Binder design against a hydrogenase iron-sulfur subunit: worked trials

The target is the hydrogenase iron-sulfur subunit from Candidatus Caldatribacterium, possibly one domain of it.

Target sequence: MKRCVPAAAYVQGSVRREPSRLRWCIVSLGIIGCERSGFPALCALGKEAPEIWDRIVAVFPVPCLGGVDEETILGILLRCDTLLLVGCPPASCRNEWGSVLAEKRVARVSRLLEEAEIPKRVLCVFANPNRLGELKARVVV

Starting binder sequence: QELSAKEVAKERIKEFKSALEKAASSGRSGRYSKELIELAYEFFKKAVLNLAEKGKSPKKIDRVYKRFLRIFI

Backbone model:
């Protein structure tokens, strides 16, 4: 079975592996996607707009965003400029506590980044394969 | 006499490293691997030294320190 995310997006063996300077490529992007919705949405977007893989340095499919703690977010942010947590759209959620927890953690990390004046960002977005608008807006820029 | 932002930053870096090492030795969770300690230390060190370089107040450095403690300790 073919992977929906190319191997280069996991290993980072292409253009950004050896940057000629400290340009973190302001477009350097990591993605955590829940396996129910966000990860499939990323796969669907990648088929529609394959150029997004040039920007994405890491993809982490997870069973639920509620299992992603602040330490993991900060650890990934050492390797990228922006981290997107992609979860189930609220209108189609069964009041998923995982999405609520993820938003709270993202807000706490975002506030730390702002107060520390670190030029990195972490955001929550919501998507599924049939609802790509917000995800596309953040990824395709 | 009040300490400068750079002096406060250096002091908090030492304190944060000590707090991380103490938390790791207590073994309360499996999160305190050697790799996690180095990650947290480097991130914090870069953050507060950057604030001091930009001339931010010692009070702001202390607020950032408290946020890092809450996340990692």
């Amino acid at each position: 079975m073919k992977r929906c995310v190319p191997a280069a997006a996991y290993v980072q063996g292409s253009v950004r592996r050896e940057p000629s300077r400290l340009r973190w490529c302001i477009v350097s992007l990591g993605i955590i996607g829940c396996e129910r919705s966000g990860f499939p949405a990323l796969c669907a977007l990648g088929k529609e707009a394959p150029e997004i893989w040039d920007r994405i340095v890491a993809v982490f499919p997870v069973p639920c965003l509620g299992g992603v703690d602040e330490e993991t977010i900060l650890g990934i942010l050492l390797r990228c400029d922006t981290l997107l947590l992609v979860g189930c759209p609220p209108a189609s959620c069964r009041n998923e506590w995982g999405s609520v927890l993820a938003e709270k953690r993202v807000a706490r990390v975002s506030r730390l980044l702002e107060e520390a004046e670190i030029p990195k960002r972490v955001l929550c977005v919501f998507a599924n394969p049939n609802r790509l608008g917000e995800l596309k807006a953040r990824v395709v820029v | 006499q009040e300490l400068s932002a750079k002096e406060v930053a250096k002091e908090r870096i030492k304190e944060f490293k000590s707090a991380l090492e103490k938390a790791a030795s207590s073994g309360r969770s499996g999160r305190y691997s050697k790799e996690l300690i180095e990650l947290a230390y480097e991130f914090f060190k870069k953050a507060v030294l950057n604030l001091a370089e930009k001339g931010k107040s010692p009070k702001k450095i202390d607020r950032v320190y408290k946020r890092f403690l809450r996340i990692f300790i």

Every structure and every effect on binding described here is a computed prediction, not a measurement.

1. Q: The incumbent, meaning the best design so far, is at first the starting binder. Trial 1 makes two edits to it: K54R, near the end of the binder's helix 2, and V64I, in its helix 3. What happens to binding?

A: The pair is predicted to leave binding about unchanged, so the incumbent stays. Arg54 keeps the salt bridge that Lys54 makes with the target's Glu117, and Ile64 packs against the target's Glu115 and Ala116 just as Val64 does. Each edit swaps a side chain for a similar one, which probably explains the small effect. Nearby, binder Lys60 gains a hydrogen bond to the backbone of Glu115, while binder Arg67 loses its packing there.

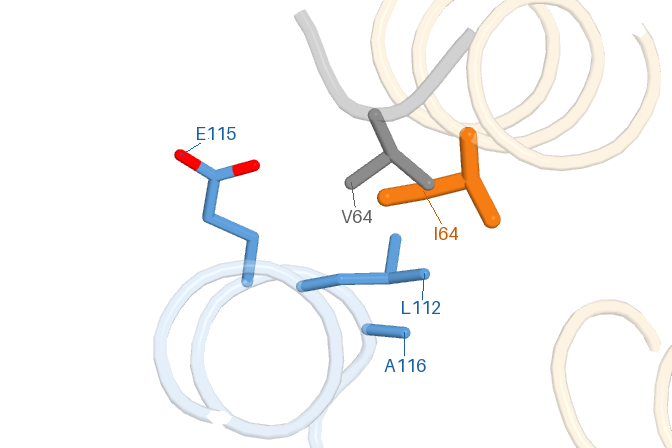
Close-up of V64I, with the old side chain in gray, the new one in orange and the target's Leu112, Glu115 and Ala116 in blue. Here and below, any dashes link polar atoms that lie close in one sampled model; the text follows the consensus of the predictions, so the two can differ.

2. Q: Trial 2 combines L39E, in helix 2 of the binder, with K56R, in the loop between helices 2 and 3. Does an acid in place of a leucine help or hurt?

A: This pair is predicted to strengthen binding, and both edits are carried forward. Leu39 packs on the target's Leu78; Glu39 keeps that contact and adds a salt bridge with the target's Arg79. Arg56 holds the salt bridge to target Glu117 but loses the packing Lys56 has there. The new charge pairing at 39 is a likely source of the gain, though the trial doesn't separate the two edits.

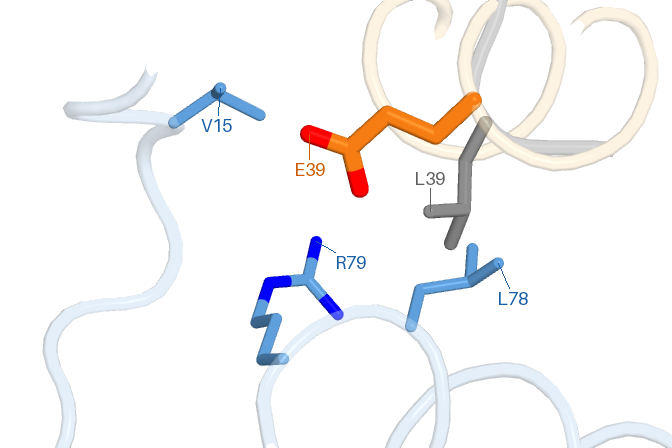
Close-up of L39E, the old binder laid onto the new pose, with the target's Val15, Leu78 and Arg79.

3. Q: Trial 3 is a single edit, K60R, in helix 3 of the binder. The positive charge is kept; does the change of side chain matter?

A: It does: K60R alone is predicted to strengthen binding, and it joins the incumbent. Lys60 packs on the target's Glu115 and forms a salt bridge with its Glu117. Arg60 keeps both, and adds packing on Glu117 and a hydrogen bond to the backbone of Glu115. Arginine is larger and can form more hydrogen bonds than lysine, which probably accounts for the improvement.

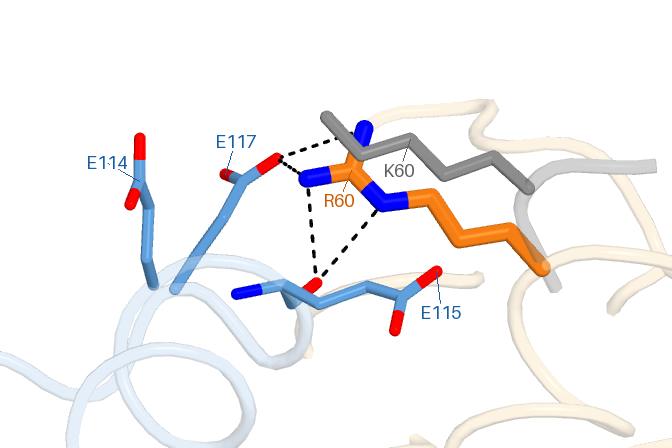
Close-up of K60R, with the target's Glu114, Glu115 and Glu117.

4. Q: Trial 4 pairs E35D, in the binder's helix 2, with I71Q, near the end of its helix 3. How well is a polar side chain at 71 accepted?

A: Together the edits are predicted to weaken binding greatly, and neither is kept. Ile71 packs on the target's Glu70, Glu71 and Leu74. Gln71 touches only Glu70, with a hydrogen bond as well as packing, and the contact with Leu74 is gone. Losing a nonpolar side chain beside a leucine is the likeliest cause, since position 35 has no steady target contact before or after. Still, E35D isn't tested alone. Binder Arg60 and Arg63 also lose packing on the target's Glu115.

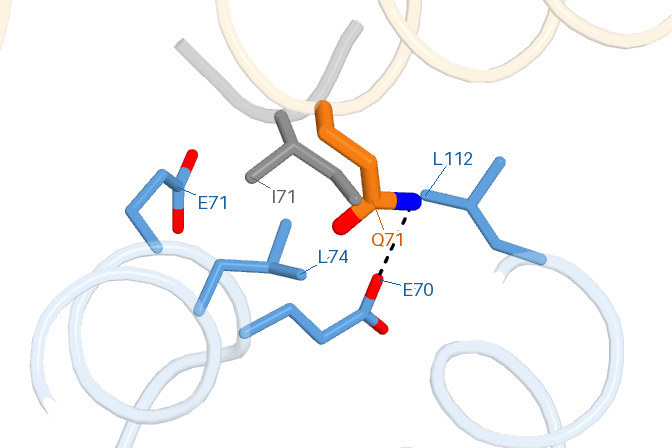
Close-up of I71Q, with the target's Glu70, Glu71, Leu74 and Leu112.

5. Q: Trial 5 makes L51H, in helix 2 of the binder, and R67Y, in helix 3. Can the interface absorb both?

A: Apparently not: the pair is predicted to weaken binding greatly, and the incumbent stands. In the incumbent, Leu51 packs on the target's Ala116 and Glu117. Arg67 packs on Leu112 and pairs with Glu115, despite lying close to the like-charged Arg111. The edited binder isn't placed reliably enough for new contacts to be read. One edit removes a nonpolar side chain and the other a positive charge facing an acid; either loss could matter, and the trial can't say which does.

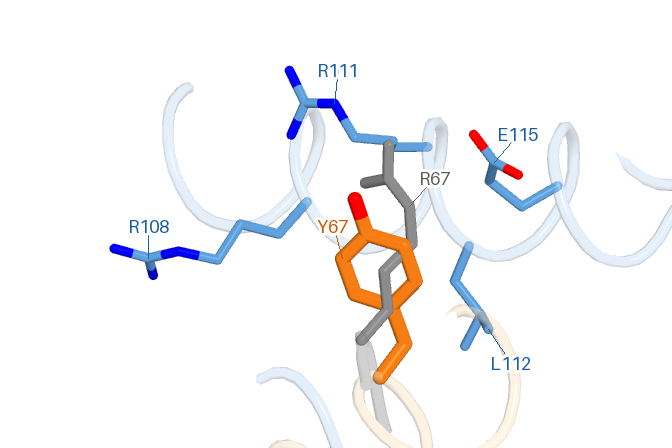
Close-up of R67Y, with the target's Arg108, Arg111, Leu112 and Glu115.

6. Q: Trial 6 changes two neighbors in the loop between the binder's helices 1 and 2: R31S and Y32L. What does losing a charge and an aromatic ring do here?

A: Very little. Binding is predicted to stay about the same, and the incumbent is retained. Neither Arg31 nor Tyr32 has a steady target contact in the incumbent, and Ser31 and Leu32 only graze the target's Glu71. Binder Leu36 gains packing on that same glutamate. With so little contact to lose, a small effect is unsurprising.

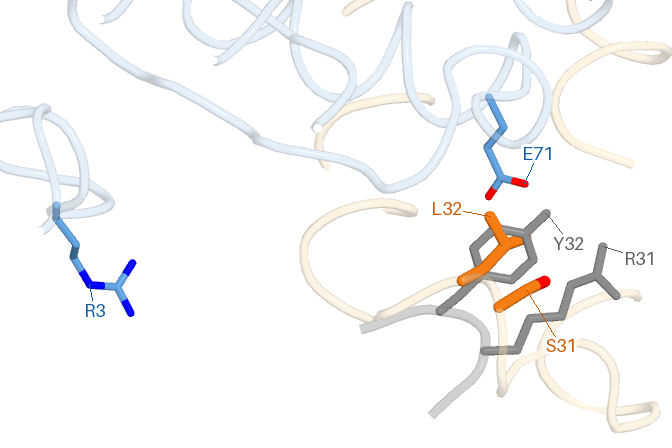
Close-up of R31S and Y32L, with the target's Arg3 and Glu71.

7. Q: Trial 7 makes K54Y, in the binder's helix 2, and R60E, in its helix 3. What follows when both positive charges go, one of them replaced by a negative?

A: Binding is predicted to weaken greatly, and both edits are dropped. Lys54 and Arg60 each form a salt bridge with the target's Glu117, and Arg60 also engages Glu115. The altered binder has no dependable placement, so its own contacts can't be described. A glutamate facing the target's acids should be repelled, a plausible reason for the loss, but the share due to K54Y remains unknown.

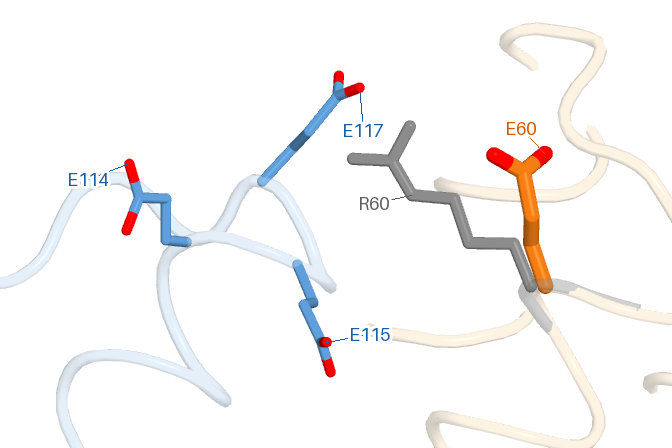
Close-up of R60E, with the target's Glu114, Glu115 and Glu117.

8. Q: Trial 8 joins G30R, in the loop before the binder's helix 2, to R60K, in helix 3. Is lysine as good as arginine at 60 once the rest of the incumbent is in place?

A: The pair is predicted to weaken binding, and the incumbent holds. Lys60 keeps the salt bridge with the target's Glu117 and the packing on Glu115, but loses the packing on Glu117 and the hydrogen bond to the backbone of Glu115. This mirrors trial 3, where gaining those contacts accompanies a gain. Residue 30 has no steady target contact either way, so R60K is the likelier cause, though G30R isn't ruled out.

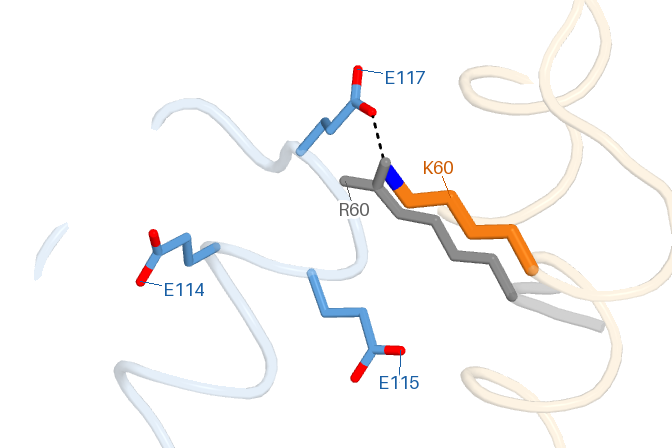
Close-up of R60K, with the target's Glu114, Glu115 and Glu117.

9. Q: Trial 9 tests Y32L by itself, in the loop before helix 2 of the binder. Does the tyrosine matter?

A: Hardly, it seems: binding is predicted to stay about level, and the edit isn't adopted. Tyr32 has no steady target contact in this incumbent, and Leu32 merely grazes the target's Glu71. A nonpolar leucine has little to offer a charged glutamate, which fits the flat result.

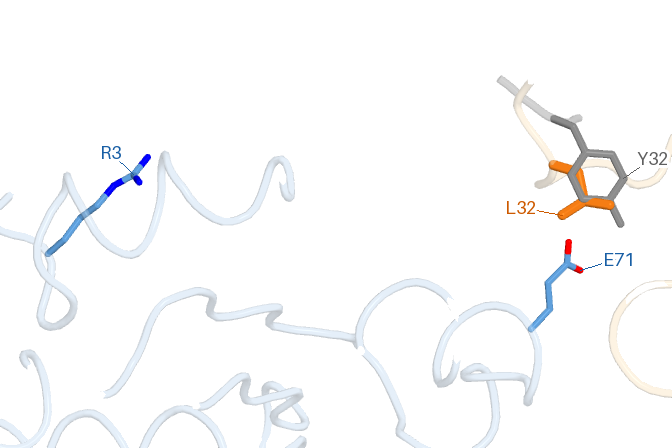
Close-up of Y32L, with the target's Arg3 and Glu71.

10. Q: Trial 10 brings together S18R, in the binder's helix 1, and A40F, in its helix 2. Is there room at 40 for a large aromatic side chain?

A: There is, in the model. The pair is predicted to strengthen binding, and both edits enter the incumbent. Ala40 only just reaches the target's Leu78, whereas Phe40 packs on Leu74, Gly75 and Leu78. The larger nonpolar surface probably drives the gain. Residue 18 shows no steady target contact before or after, but S18R isn't tested separately.

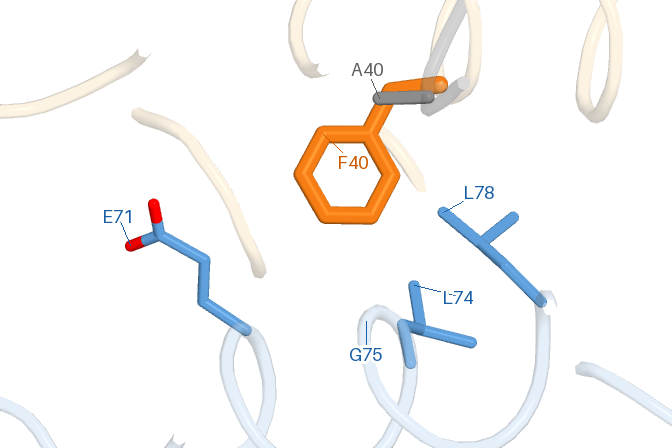
Close-up of A40F, with the target's Glu71, Leu74, Gly75 and Leu78.

11. Q: Trial 11 makes two edits in helix 1 of the binder: K10E and S26T. Does reversing a charge at 10 register?

A: No clear change is predicted in binding, and the incumbent remains. Neither position has a steady target contact with the old or the new side chain, so there is little for the edits to disturb. Binder Arg31 does end up near the target's Arg3, a like charge, without visible cost.

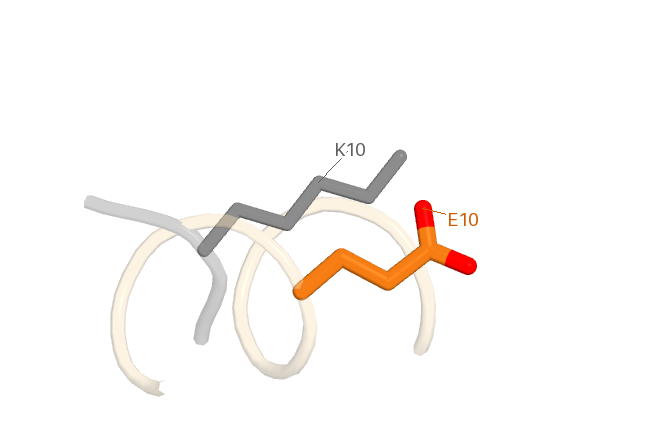
Close-up of K10E, where no target residue is close enough to be drawn.

12. Q: Trial 12 sets E42L, in helix 2 of the binder, beside L69V, in helix 3. What do these do?

A: Binding is predicted to come out about even, and neither edit is carried forward. Both positions lack steady target contacts before and after. That fits the result, even though E42L replaces a charge with a nonpolar side chain.

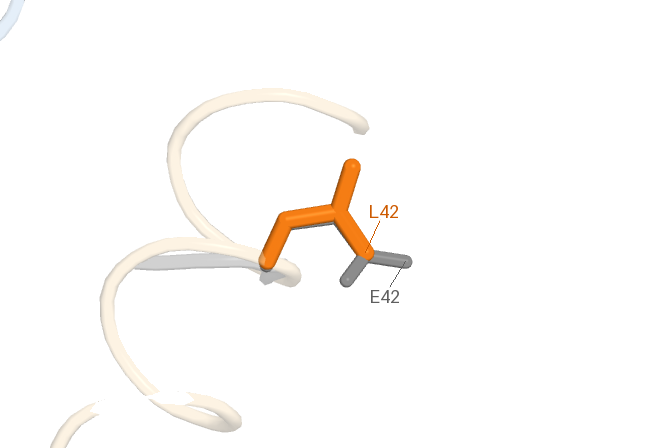
Close-up of E42L, where no target residue is close enough to be drawn.

13. Q: Trial 13 takes K54R alone, near the end of the binder's helix 2. Does arginine help here as it does at 60?

A: No gain appears; binding is predicted to be about the same, and Lys54 stays. Lysine and arginine both form a salt bridge with the target's Glu117. Unlike at 60, the arginine adds no further contact, which probably explains the difference.

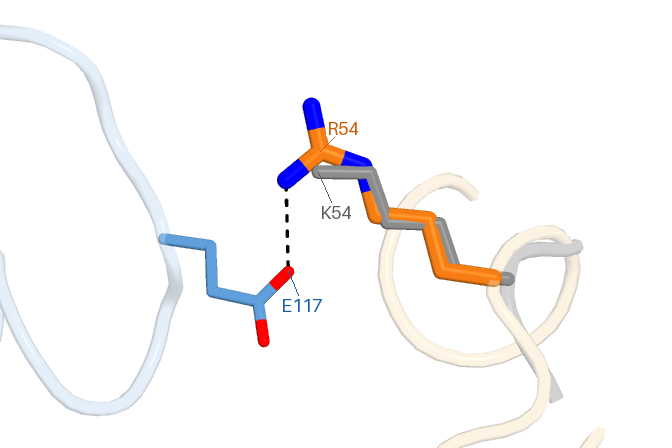
Close-up of K54R, with the target's Glu117.

14. Q: In trial 14 the only edit is R31S, in the loop before helix 2 of the binder. Is the positive charge needed?

A: Seemingly not, as binding is predicted to hold about steady. The incumbent is unchanged. Arg31 only brushes the target's Glu71, and Ser31 has no steady contact at all, so the serine gives up little.

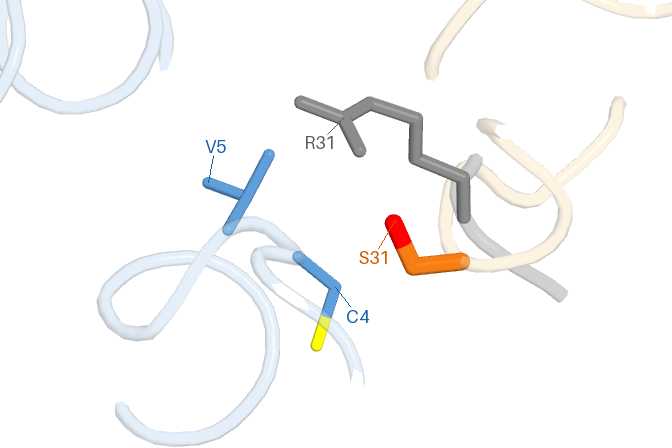
Close-up of R31S, the old binder laid onto the new pose, with the target's Cys4 and Val5.

15. Q: Trial 15 is R63S, in the binder's helix 3. Can a small, uncharged side chain stand in for an arginine that faces an acid?

A: It can, roughly: binding is predicted to be little altered, and Arg63 is kept in the incumbent. The salt bridge between Arg63 and the target's Glu115 gives way to a hydrogen bond from Ser63 to the same residue. That remaining polar contact may cushion the loss of charge.

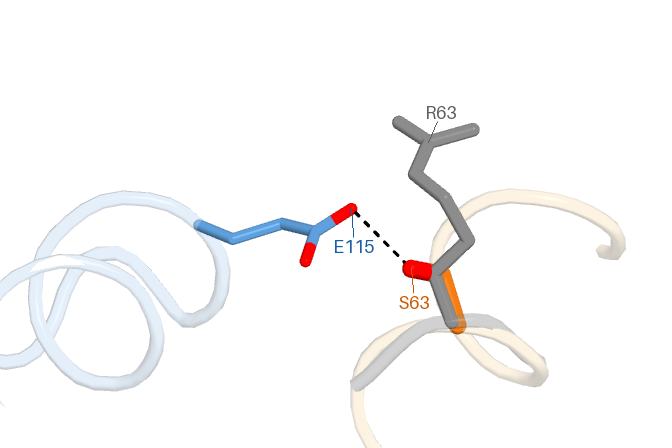
Close-up of R63S, with the target's Glu115.

16. Q: Trial 16 puts G30P next to R31S, both in the loop before the binder's helix 2. Does a rigid proline upset the loop?

A: Not noticeably. Binding is predicted to remain about equal, and the incumbent carries on. Residue 30 has no steady target contact in either form, and Ser31 loses only Arg31's light touch on the target's Glu71. On the target's Leu74, binder Phe43 gains packing as binder Ile71 loses it.

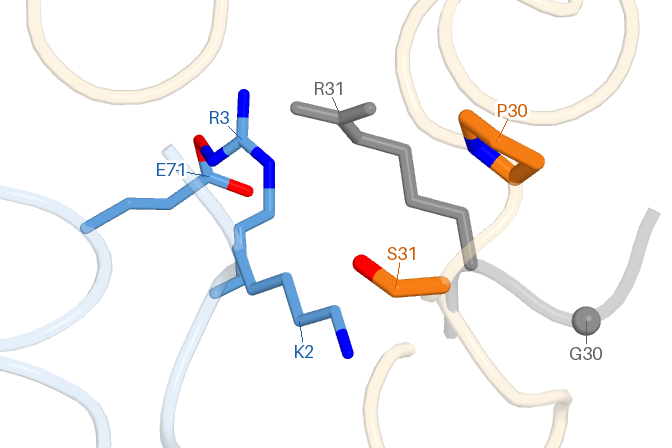
Close-up of R31S and G30P, with the target's Lys2, Arg3 and Glu71.

17. Q: Trial 17 returns to position 32, in the same binder loop, with Y32V. What if the ring is replaced by a small nonpolar side chain?

A: Once more, binding is predicted to be about unchanged, and Tyr32 remains. In this incumbent Tyr32 packs on the target's Glu71 and hydrogen-bonds to it. Val32 keeps a hydrogen bond to Glu71 through its own backbone, which may offset the lost side-chain contact. Packing on the target's Leu74 again passes from binder Ile71 to binder Phe43.

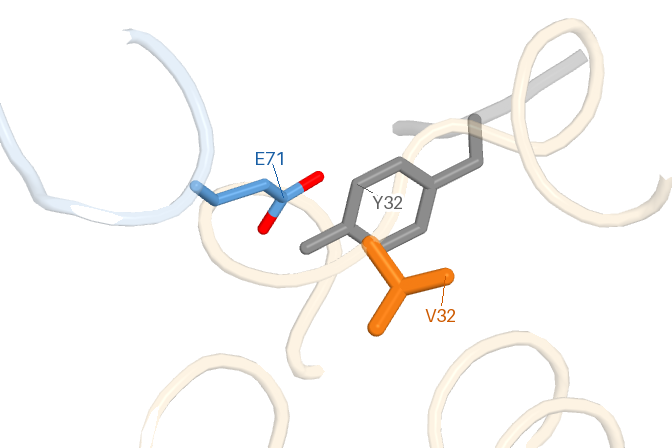
Close-up of Y32V, the old binder laid onto the new pose, with the target's Glu71.

18. Q: Trial 18 makes R31K, in the loop before helix 2 of the binder. Does a lysine find better partners?

A: It finds partners, but binding is predicted to be no different, and the edit isn't kept. Arg31 barely meets the target's Glu71, while Lys31 forms salt bridges with Asp69 and Glu71. The contacts alone don't explain why this brings no gain; perhaps charge pairs in this loop add little.

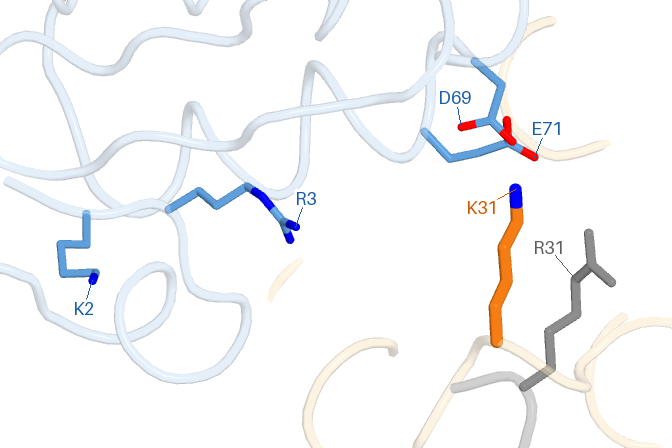
Close-up of R31K, with the target's Lys2, Arg3, Asp69 and Glu71.

The overall best is the incumbent set in trial 10, carrying S18R, L39E, A40F, K56R and K60R. It is predicted to bind far more strongly than the starting design.

Final binder sequence: QELSAKEVAKERIKEFKRALEKAASSGRSGRYSKELIEEFYEFFKKAVLNLAEKGRSPKRIDRVYKRFLRIFI

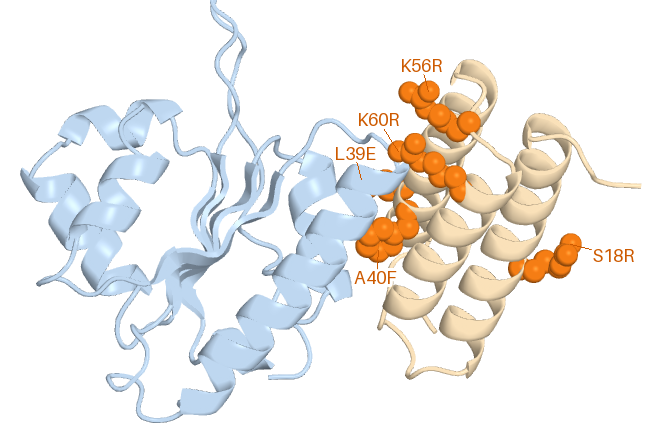
The whole final complex, with the target in pale blue, the binder in pale orange and the side chains that differ from the start as orange spheres.

What does this target want from a binder? The predictions favor a nonpolar patch flanked by well-placed charges. Around the target's Leu74 and Leu78, binder positions 40, 43, 68, 71 and 72 supply nonpolar contact. Phenylalanine at 40 looks favorable, though it arrives with S18R, and glutamine at 71 looks costly, though it is tried only with E35D. Glutamate at 39 suits the target's Arg79, with the caveat that K56R comes with it.

Against the target's Glu115 and Glu117, the predictions favor positive side chains at 54, 56, 60 and 67. Position 60 gives the clearest lesson: arginine beats lysine when tested alone, and glutamate is best avoided, although it is tried only alongside K54Y. At 54, lysine and arginine serve equally. Position 63 is more forgiving, since serine does about as well as arginine. Near Ala116, leucine at 51 and valine or isoleucine at 64 fit; changing 51 and 67 together to histidine and tyrosine is best avoided.

Positions 31 and 32 touch the target's Glu71 yet tolerate every replacement tried, so they offer little leverage. The broader lesson is that a new contact is no guarantee of a gain: the edits predicted to help add contacts in the main helical interface, not at its loop edge.